# Substitutions in a minibinder against a Bacillota aminoacyl-tRNA deacylase

The target was an aminoacyl-tRNA deacylase from Bacillota, or possibly one domain of it.

Target sequence: MEFCSNNPLRAIAQLDEKSIGYELIYTPEPILSVKDGVRILAIEAGQTAPTLILNSDSGFYAAIVSGARGKLDFKLLAKLLGCQRVELATKKDVQATIGFTPGQVPLTGHGLPCILDQMLLKYDFVYGGTGQGAVTLKIKPQALYAVNRVIAELHC

Starting binder sequence: QSSEIIRAFLEALRKDRGVLRISSTSDFPVDFSPSPKGSSDLDAPFDQLKELFRSAKDREEFRRLIREIHRLSEAQ

Co-folded model of the target and the binder:
């Protein structure tokens, strides 16, 4: 197994095994933000599903958040996770922990416990990272439960 | 060979600034959208790419082609 055990193509194999449909979108410009996704893919902000890496006193977590949610409530996240402190992981921490760059974190295959934003569930499809900004993964939001260890949810 | 076909298409698509879509569930698993201002002739290299995906024997070969596209698109 090469260094990239967090390879987004591993997610595709999992999706095939579970008979879950997906689409990969290769764009001429990288999508590194909600605004990029809205502009380049012509989708709603809420359909974008950035994965934010959280650093806490109990370890790292991957929060898959709707682009429409706005600012995260880190005190609420700390309560949700049963820990004292939660913050966004630094670029260095994200790279050292899972080998990806913030803004490009894949929807799955990173190996971290996940928090899923329930706002995503209202859409037929959501659009998230693959580890490479020029490639976007489009899937049904319910599929995120099948390919991630979802341990908590953000309520609407 | 698949690498040559994929590389040729991706280079043409990049010059055109177009979009490639690969769908797991479509009867037509690959599609592209040229840029409105694009001038590249994509039809011939796209026909070759389509044939690669249509000739894929199973889901494993389908994913192999995706891995190859992913690798070659990253190697720019």
């Amino acid at each position: 197994m090469e260094f990239c055990s967090n390879n987004p193509l591993r997610a595709i194999a999992q999706l095939d095994e579970k008979s879950i449909g997906y689409e990969l979108i290769y764009t001429p410009e990288p999508i590194l933000s909600v605004k990029d996704g809205v502009r380049i893919l012509a989708i709603e902000a809420g359909q974008t599903a950035p994965t934010l890496i959280l650093n806490s006193d109990s370890g790292f977590y991957a929060a898959i958040v709707s682009g429409a949610r706005g600012k995260l409530d880190f005190k609420l996240l700390a309560k949700l996770l049963g820990c004292q402190r939660v913050e966004l992981a630094t670029k260095k921490d994200v790279q050292a922990t899972i080998g990806f760059t913030p803004g490009q974190v894949p929807l799955t295959g990173h190996g971290l416990p996940c928090i899923l934003d329930q706002m995503l569930l209202k859409y037929d499809f959501v659009y998230g990272g693959t580890g490479q900004g020029a490639v976007t993964l489009k899937i049904k939001p319910q599929a995120l439960y099948a390919v991630n260890r979802v341990i908590a949810e953000l309520h609407c | 060979q698949s690498s040559e076909i994929i590389r040729a298409f991706l280079e043409a698509l990049r010059k055109d600034r177009g979009v490639l879509r690969i769908s797991s569930t479509s009867d037509f698993p690959v599609d592209f959208s040229p840029s409105p201002k694009g001038s590249s002739d994509l039809d011939a290299p796209f026909d070759q790419l389509k044939e690669l995906f249509r000739s894929a024997k199973d889901r494993e070969e389908f994913r192999r082609l995706i891995r190859e596209i992913h690798r070659l698109s990253e190697a720019q």

All structures and changes in binding described here came from computation, and none from measurement.

## Step 1. Position 63

The first substitution was R to K at position 63, in the binder's third helix. The arginine lay against target I12, A13 and D16 and formed a salt bridge with D16. The variant ranked far worse than the starting design, which remained the parent sequence.

Lysine touched only target D16, without a salt bridge, and binder R59 lost its hydrogen bond to target Y22. Positive charge alone was apparently insufficient, perhaps because lysine lacks arginine's reach and its flat, hydrogen-bonding guanidinium group.

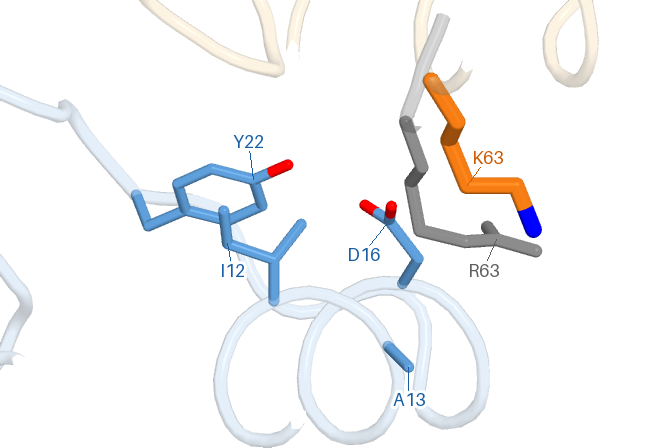
R to K at position 63, with the old side chain in gray, the new one in orange and target I12, A13, D16 and Y22 in blue. Dashes in these pictures mark polar contacts in a single prediction; the text follows the consensus of the predictions, so the two can differ.

## Step 2. Position 24

A binder loop received S to K at position 24. The serine rested against target Y22 and hydrogen-bonded to its backbone through both main chain and side chain. This substitution was predicted to be severely damaging.

Lysine kept the main-chain bond and formed a salt bridge with target D16, while binder R59 lost its bonds to target D16 and Y22. Removal of the serine hydroxyl probably hurt, and competition for the aspartate may have added to the cost.

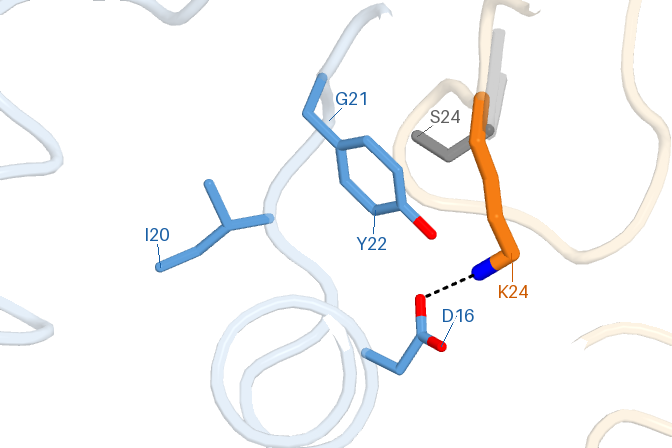
S to K at position 24, beside target D16, I20, G21 and Y22.

## Step 3. Positions 20, 25 and 59

This step combined L to P at position 20, T to V at position 25 and R to H at position 59. Binder L20, in the first strand, paired its backbone with target Y26. Binder T25 grazed target G21 from a loop, and binder R59 reached target D16 and Y22 from the third helix.

The variant scored far below the parent sequence and could not be placed reliably on the target. Proline lacks the amide hydrogen used in strand pairing, making it a plausible cause, although the substitutions were not separated.

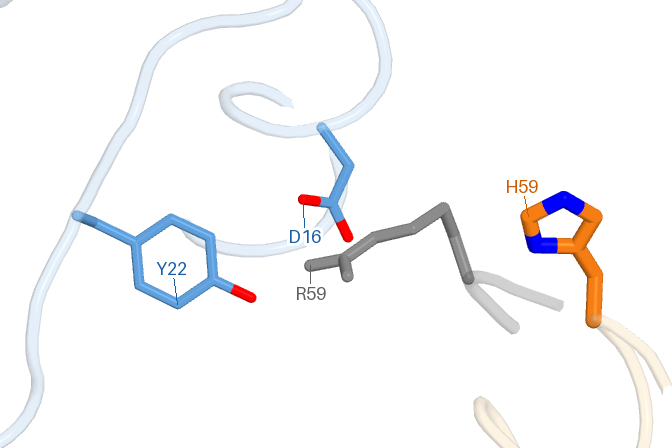
R to H at position 59, laid onto the parent's pose near target D16 and Y22.

## Step 4. Position 20

Next came L to F at position 20, where the leucine both leaned on target Y26 and hydrogen-bonded to its backbone. The variant was predicted to bind far worse than the parent sequence.

Phenylalanine preserved these interactions, but binder S73 lost contact with target Y26. The larger ring may have crowded the space around the tyrosine, though the contacts hardly explained so large a penalty.

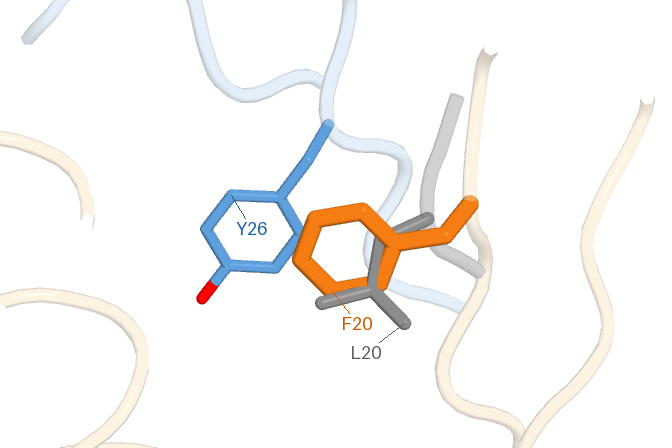
L to F at position 20, beside target Y26.

## Step 5. Positions 23, 67 and 73

The substitutions were S to A at position 23, R to Q at position 67 and S to K at position 73. On the binder's strand, S23 brushed target Y22 and E23. On its third helix, R67 met target L9 and S73 met target Y26. Together the changes ranked far worse than the parent sequence.

Alanine settled against target E23, while glutamine and lysine kept their predecessors' partners. These contacts neither explained the decline nor singled out a substitution.

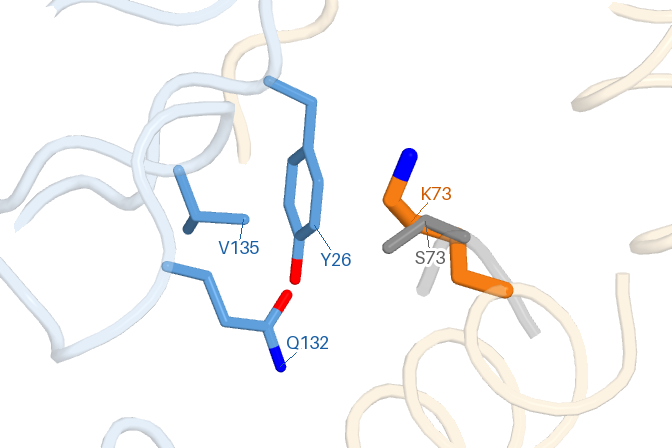
S to K at position 73, with target Y26, Q132 and V135.

## Step 6. Positions 20, 22 and 63

This variant carried L to M at position 20, I to V at position 22 and R to N at position 63. Binder L20 and I22 paired with the backbones of target Y26 and L24, respectively, and both touched that tyrosine. Binder R63 formed its salt bridge with target D16. The combination scored below the parent sequence.

The strand contacts survived, but asparagine found no stable partner, and binder R59 lost its bonds to target D16 and Y22. Shortening residue 63 was thus a likely contributor, though its effect was not isolated.

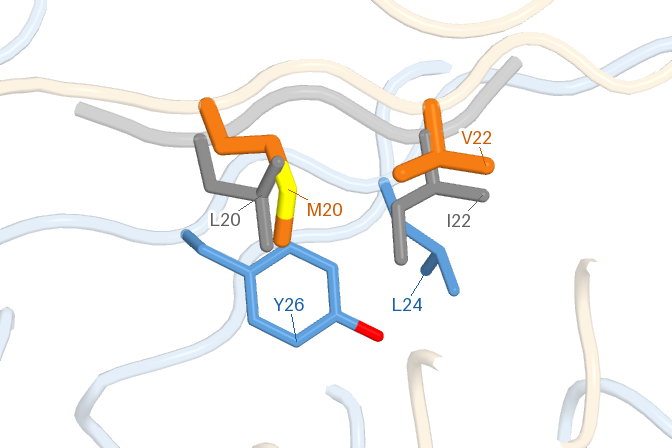
I to V at position 22 and L to M at position 20, with target L24 and Y26.

## Step 7. Positions 19, 21 and 25

V to T at position 19 was combined with R to F at position 21 and T to S at position 25. On the binder's strand, V19 touched target T27, while R21 lay across target E23 and I25, forming a salt bridge with the glutamate. Binder T25 only skimmed target G21. The set was predicted to be highly damaging.

No dependable arrangement of the complex emerged, so the loss could not be traced to any particular contact or substitution.

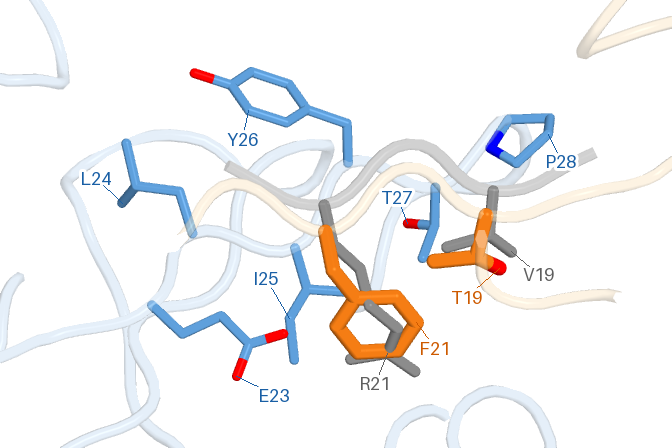
R to F at position 21 and V to T at position 19, along target residues E23 to P28.

## Step 8. Positions 22, 63 and 74

This step made I to E at position 22, R to D at position 63 and E to N at position 74. Binder I22 contacted target L24 and Y26, binder R63 engaged target I12, A13 and D16, and binder E74 touched target Q132 from the third helix. The variant ranked far worse than the parent sequence.

Its position on the target was uncertain. A carboxylate in a hydrophobic contact and another facing target D16 could each have been unfavorable.

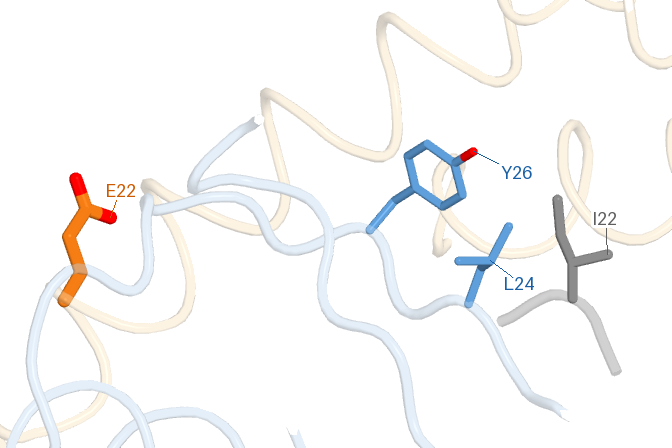
I to E at position 22, laid onto the parent's pose near target L24 and Y26.

## Step 9. Position 21

The substitution R to N at position 21 replaced a side chain that touched target I25 and paired with the charge of target E23. Binding was predicted to be worse than for the parent sequence.

Asparagine hydrogen-bonded to target E23 and still touched I25, but the binder shifted. Its H70 gained a bond to target Y26, while its R59 lost those to target D16 and Y22. The shorter side chain may have changed how the whole binder sat.

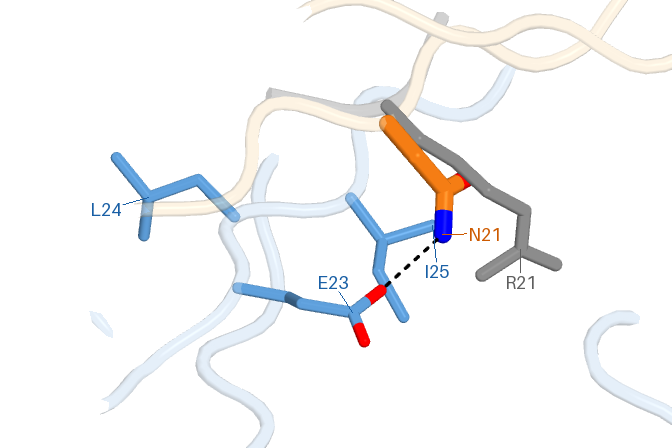
R to N at position 21, with target E23, L24 and I25.

## Step 10. Position 63

The binder arginine that spanned target I12, A13 and D16 was changed by R to L at position 63. The result scored below the parent sequence.

Leucine reached target A13 and D16 but not I12, and binder R59 lost its hydrogen bond to target Y22. Hydrophobic contact seemingly could not replace the salt bridge.

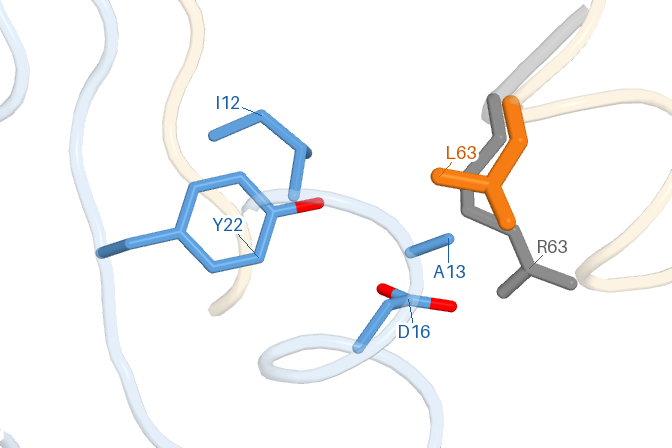
R to L at position 63, with target I12, A13, D16 and Y22.

## Step 11. Position 63

With R to Y at position 63, an aromatic ring replaced the same arginine beside target I12, A13 and D16. This variant ranked worse than the parent sequence.

Tyrosine lay against target L9, I12 and A13 and hydrogen-bonded to the backbone of L9. As with lysine, asparagine and leucine, both this position's salt bridge and the bond from binder R59 to target Y22 disappeared. Arginine therefore seemed to support a polar network that included its neighbor on the helix.

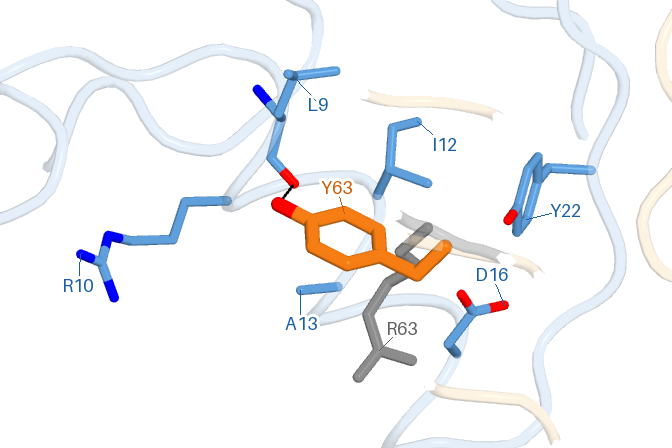
R to Y at position 63, with target L9, I12, A13, D16 and Y22.

## Step 12. Position 73

Farther along the third helix, S to M at position 73 replaced a small polar residue touching target Y26. The substitution was predicted to be advantageous, and the variant became the parent sequence.

Methionine kept the tyrosine contact. Binder H70 now lay against target Y26 and hydrogen-bonded to it, while no longer resting on target Q132. Binder S23 gained contact with target E23, and binder R17 lost its salt bridge to target E29. A flexible, uncharged side chain probably covered the aromatic ring better than serine had.

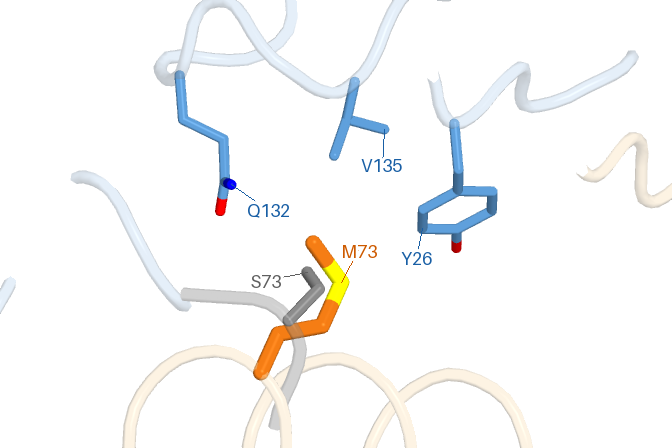
S to M at position 73, with target Y26, Q132 and V135.

## Step 13. Position 24

S to K at position 24 was tried with binder M73 in place, again replacing the serine bonded to the backbone of target Y22. The variant was predicted to bind worse than the new parent sequence.

Lysine retained the main-chain pairing but made no salt bridge this time. Binder R59 still lost its salt bridge with target D16 and its bond to target Y22, bonding instead to the aspartate's backbone. The missing hydroxyl and a disturbed R59 thus fitted both lysine variants better than charge competition did.

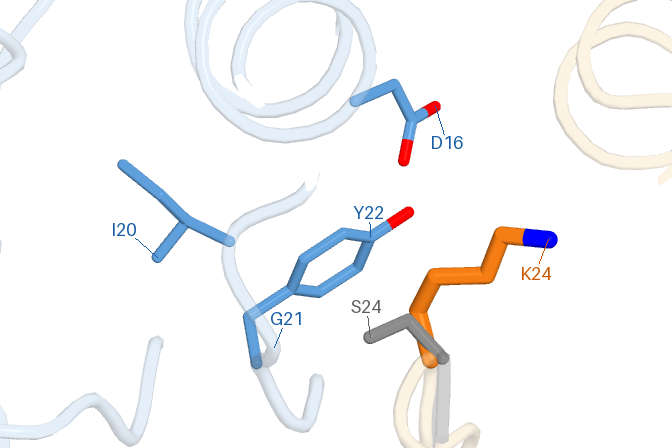
S to K at position 24, near target D16, I20, G21 and Y22.

## Step 14. Position 23

S to T at position 23 added a methyl group to a binder strand residue resting against target E23. The variant scored far below the parent sequence.

Threonine made only glancing contact with target Y22 and E23. Its branched side chain usually suits strands but may have fitted poorly here. The small change in contacts left the size of the penalty unexplained.

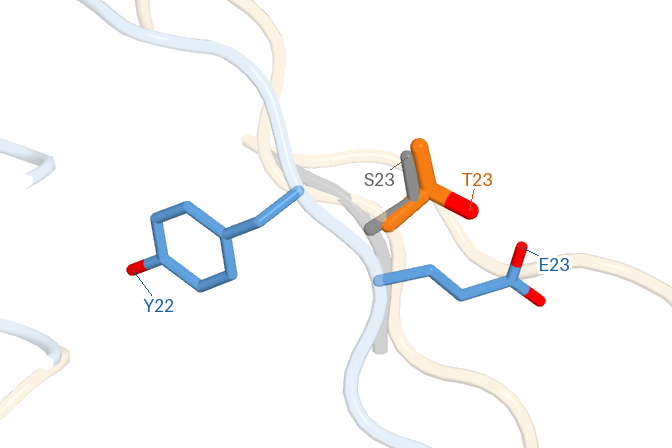
S to T at position 23, beside target Y22 and E23.

## Step 15. Position 18

In the loop before the binder's first strand, G to A at position 18 altered a residue that scarcely reached target Y26 and P28. The change was predicted to be damaging.

Alanine remained just as peripheral, and binder R17 regained its salt bridge with target E29, so the contacts did not account for the result. The loop may have needed glycine's backbone freedom.

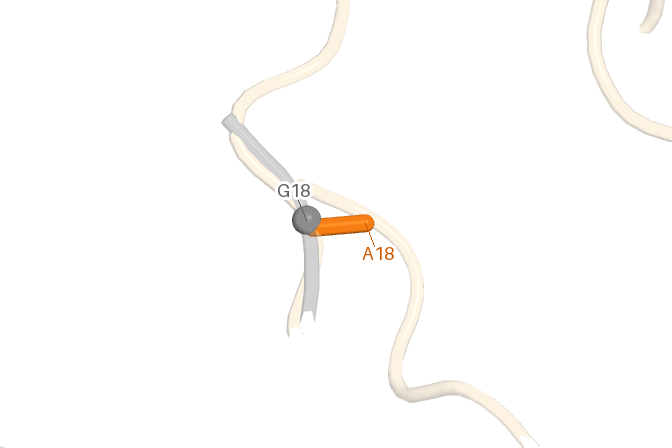
G to A at position 18, with no target residue near enough to be drawn.

## Step 16. Positions 19, 21 and 70

This step joined V to T at position 19, R to F at position 21 and H to S at position 70. Binder V19 touched target T27, and binder R21 contacted target I25 and formed a salt bridge with target E23. On the third helix, binder H70 lay among target P8, Y26 and V135, hydrogen-bonding to the tyrosine. The variant ranked better and was carried forward as the parent sequence.

Threonine and phenylalanine kept the same partners, without the salt bridge. Serine retained the hydrogen bond to target Y26 and made a backbone hydrogen bond to target Q132. Binder R17 recovered its salt bridge with target E29, while binder S23 lost its close contact with target E23.

No single substitution could be credited. Those at positions 19 and 21 had also appeared in step 7, so the opposite outcomes presumably reflected the differences at binder positions 25, 70 or 73.

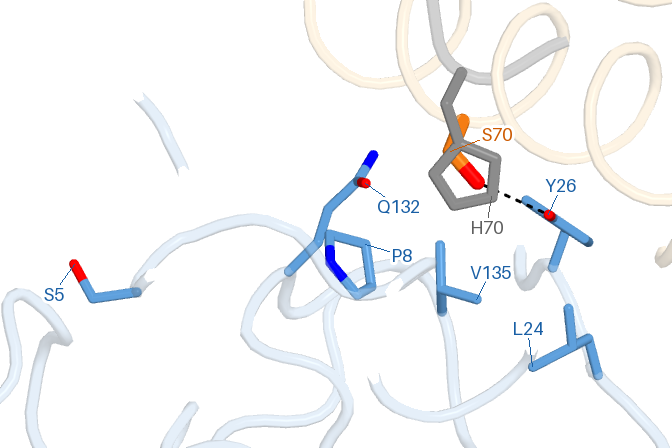
H to S at position 70, with target P8, Y26, Q132 and V135.

## Step 17. Position 22

The substitution I to N at position 22 replaced a binder strand residue that paired with the backbone of target L24 and leaned on target Y26. Predicted binding was far worse than for the parent sequence.

The variant had no reliable placement, as with the glutamate-containing variant in step 8. This suggested that the site needed a hydrophobic side chain, since burying a polar group without partners is costly.

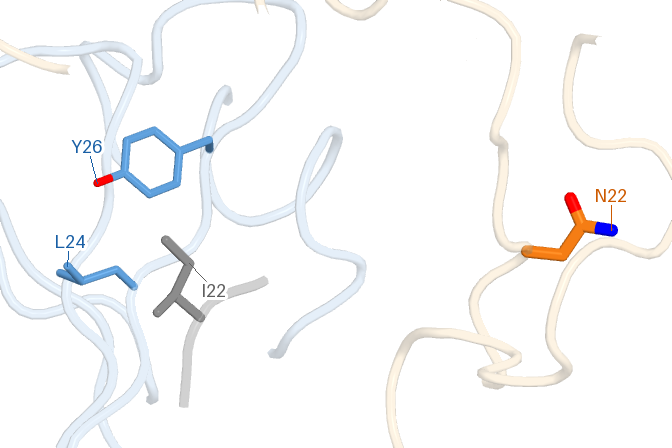
I to N at position 22, laid onto the parent's pose near target L24 and Y26.

## The resulting design

The best design came from step 16 and ranked better than the start. It carried V to T at position 19, R to F at position 21, H to S at position 70 and S to M at position 73.

Final binder sequence: QSSEIIRAFLEALRKDRGTLFISSTSDFPVDFSPSPKGSSDLDAPFDQLKELFRSAKDREEFRRLIREISRLMEAQ

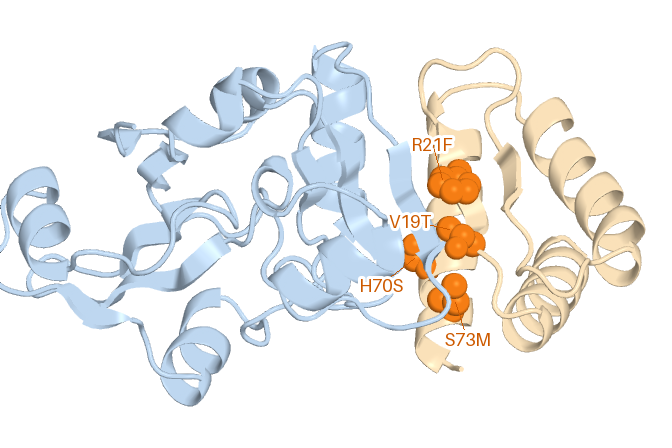
The whole final complex, with the target in pale blue, the binder in pale orange and side chains that differ from the start as orange spheres.

## What the predictions favored

The predictions favored a binder whose residues 20, 22 and 24 paired backbone to backbone with target Y26, L24 and Y22. Around target Y26, they favored the aliphatic binder residues L20, I22 and I69, together with M73 and a hydrogen-bonding residue at position 70. Binder T19 and F21 suited target T27 and I25 when accompanied by S70 and M73.

Against the target helix, the preferred design kept arginines at positions 59 and 63 for salt bridges with target D16, and I66 for hydrophobic contact with target L9, I12 and L24. No replacement tried at binder position 63 matched arginine.

Small residues were preferred at binder G18, S23 and S24. The changes to avoid, by these predictions, were added bulk at those sites, phenylalanine or probably proline at position 20, a polar side chain at position 22, and loss of the arginine at position 63.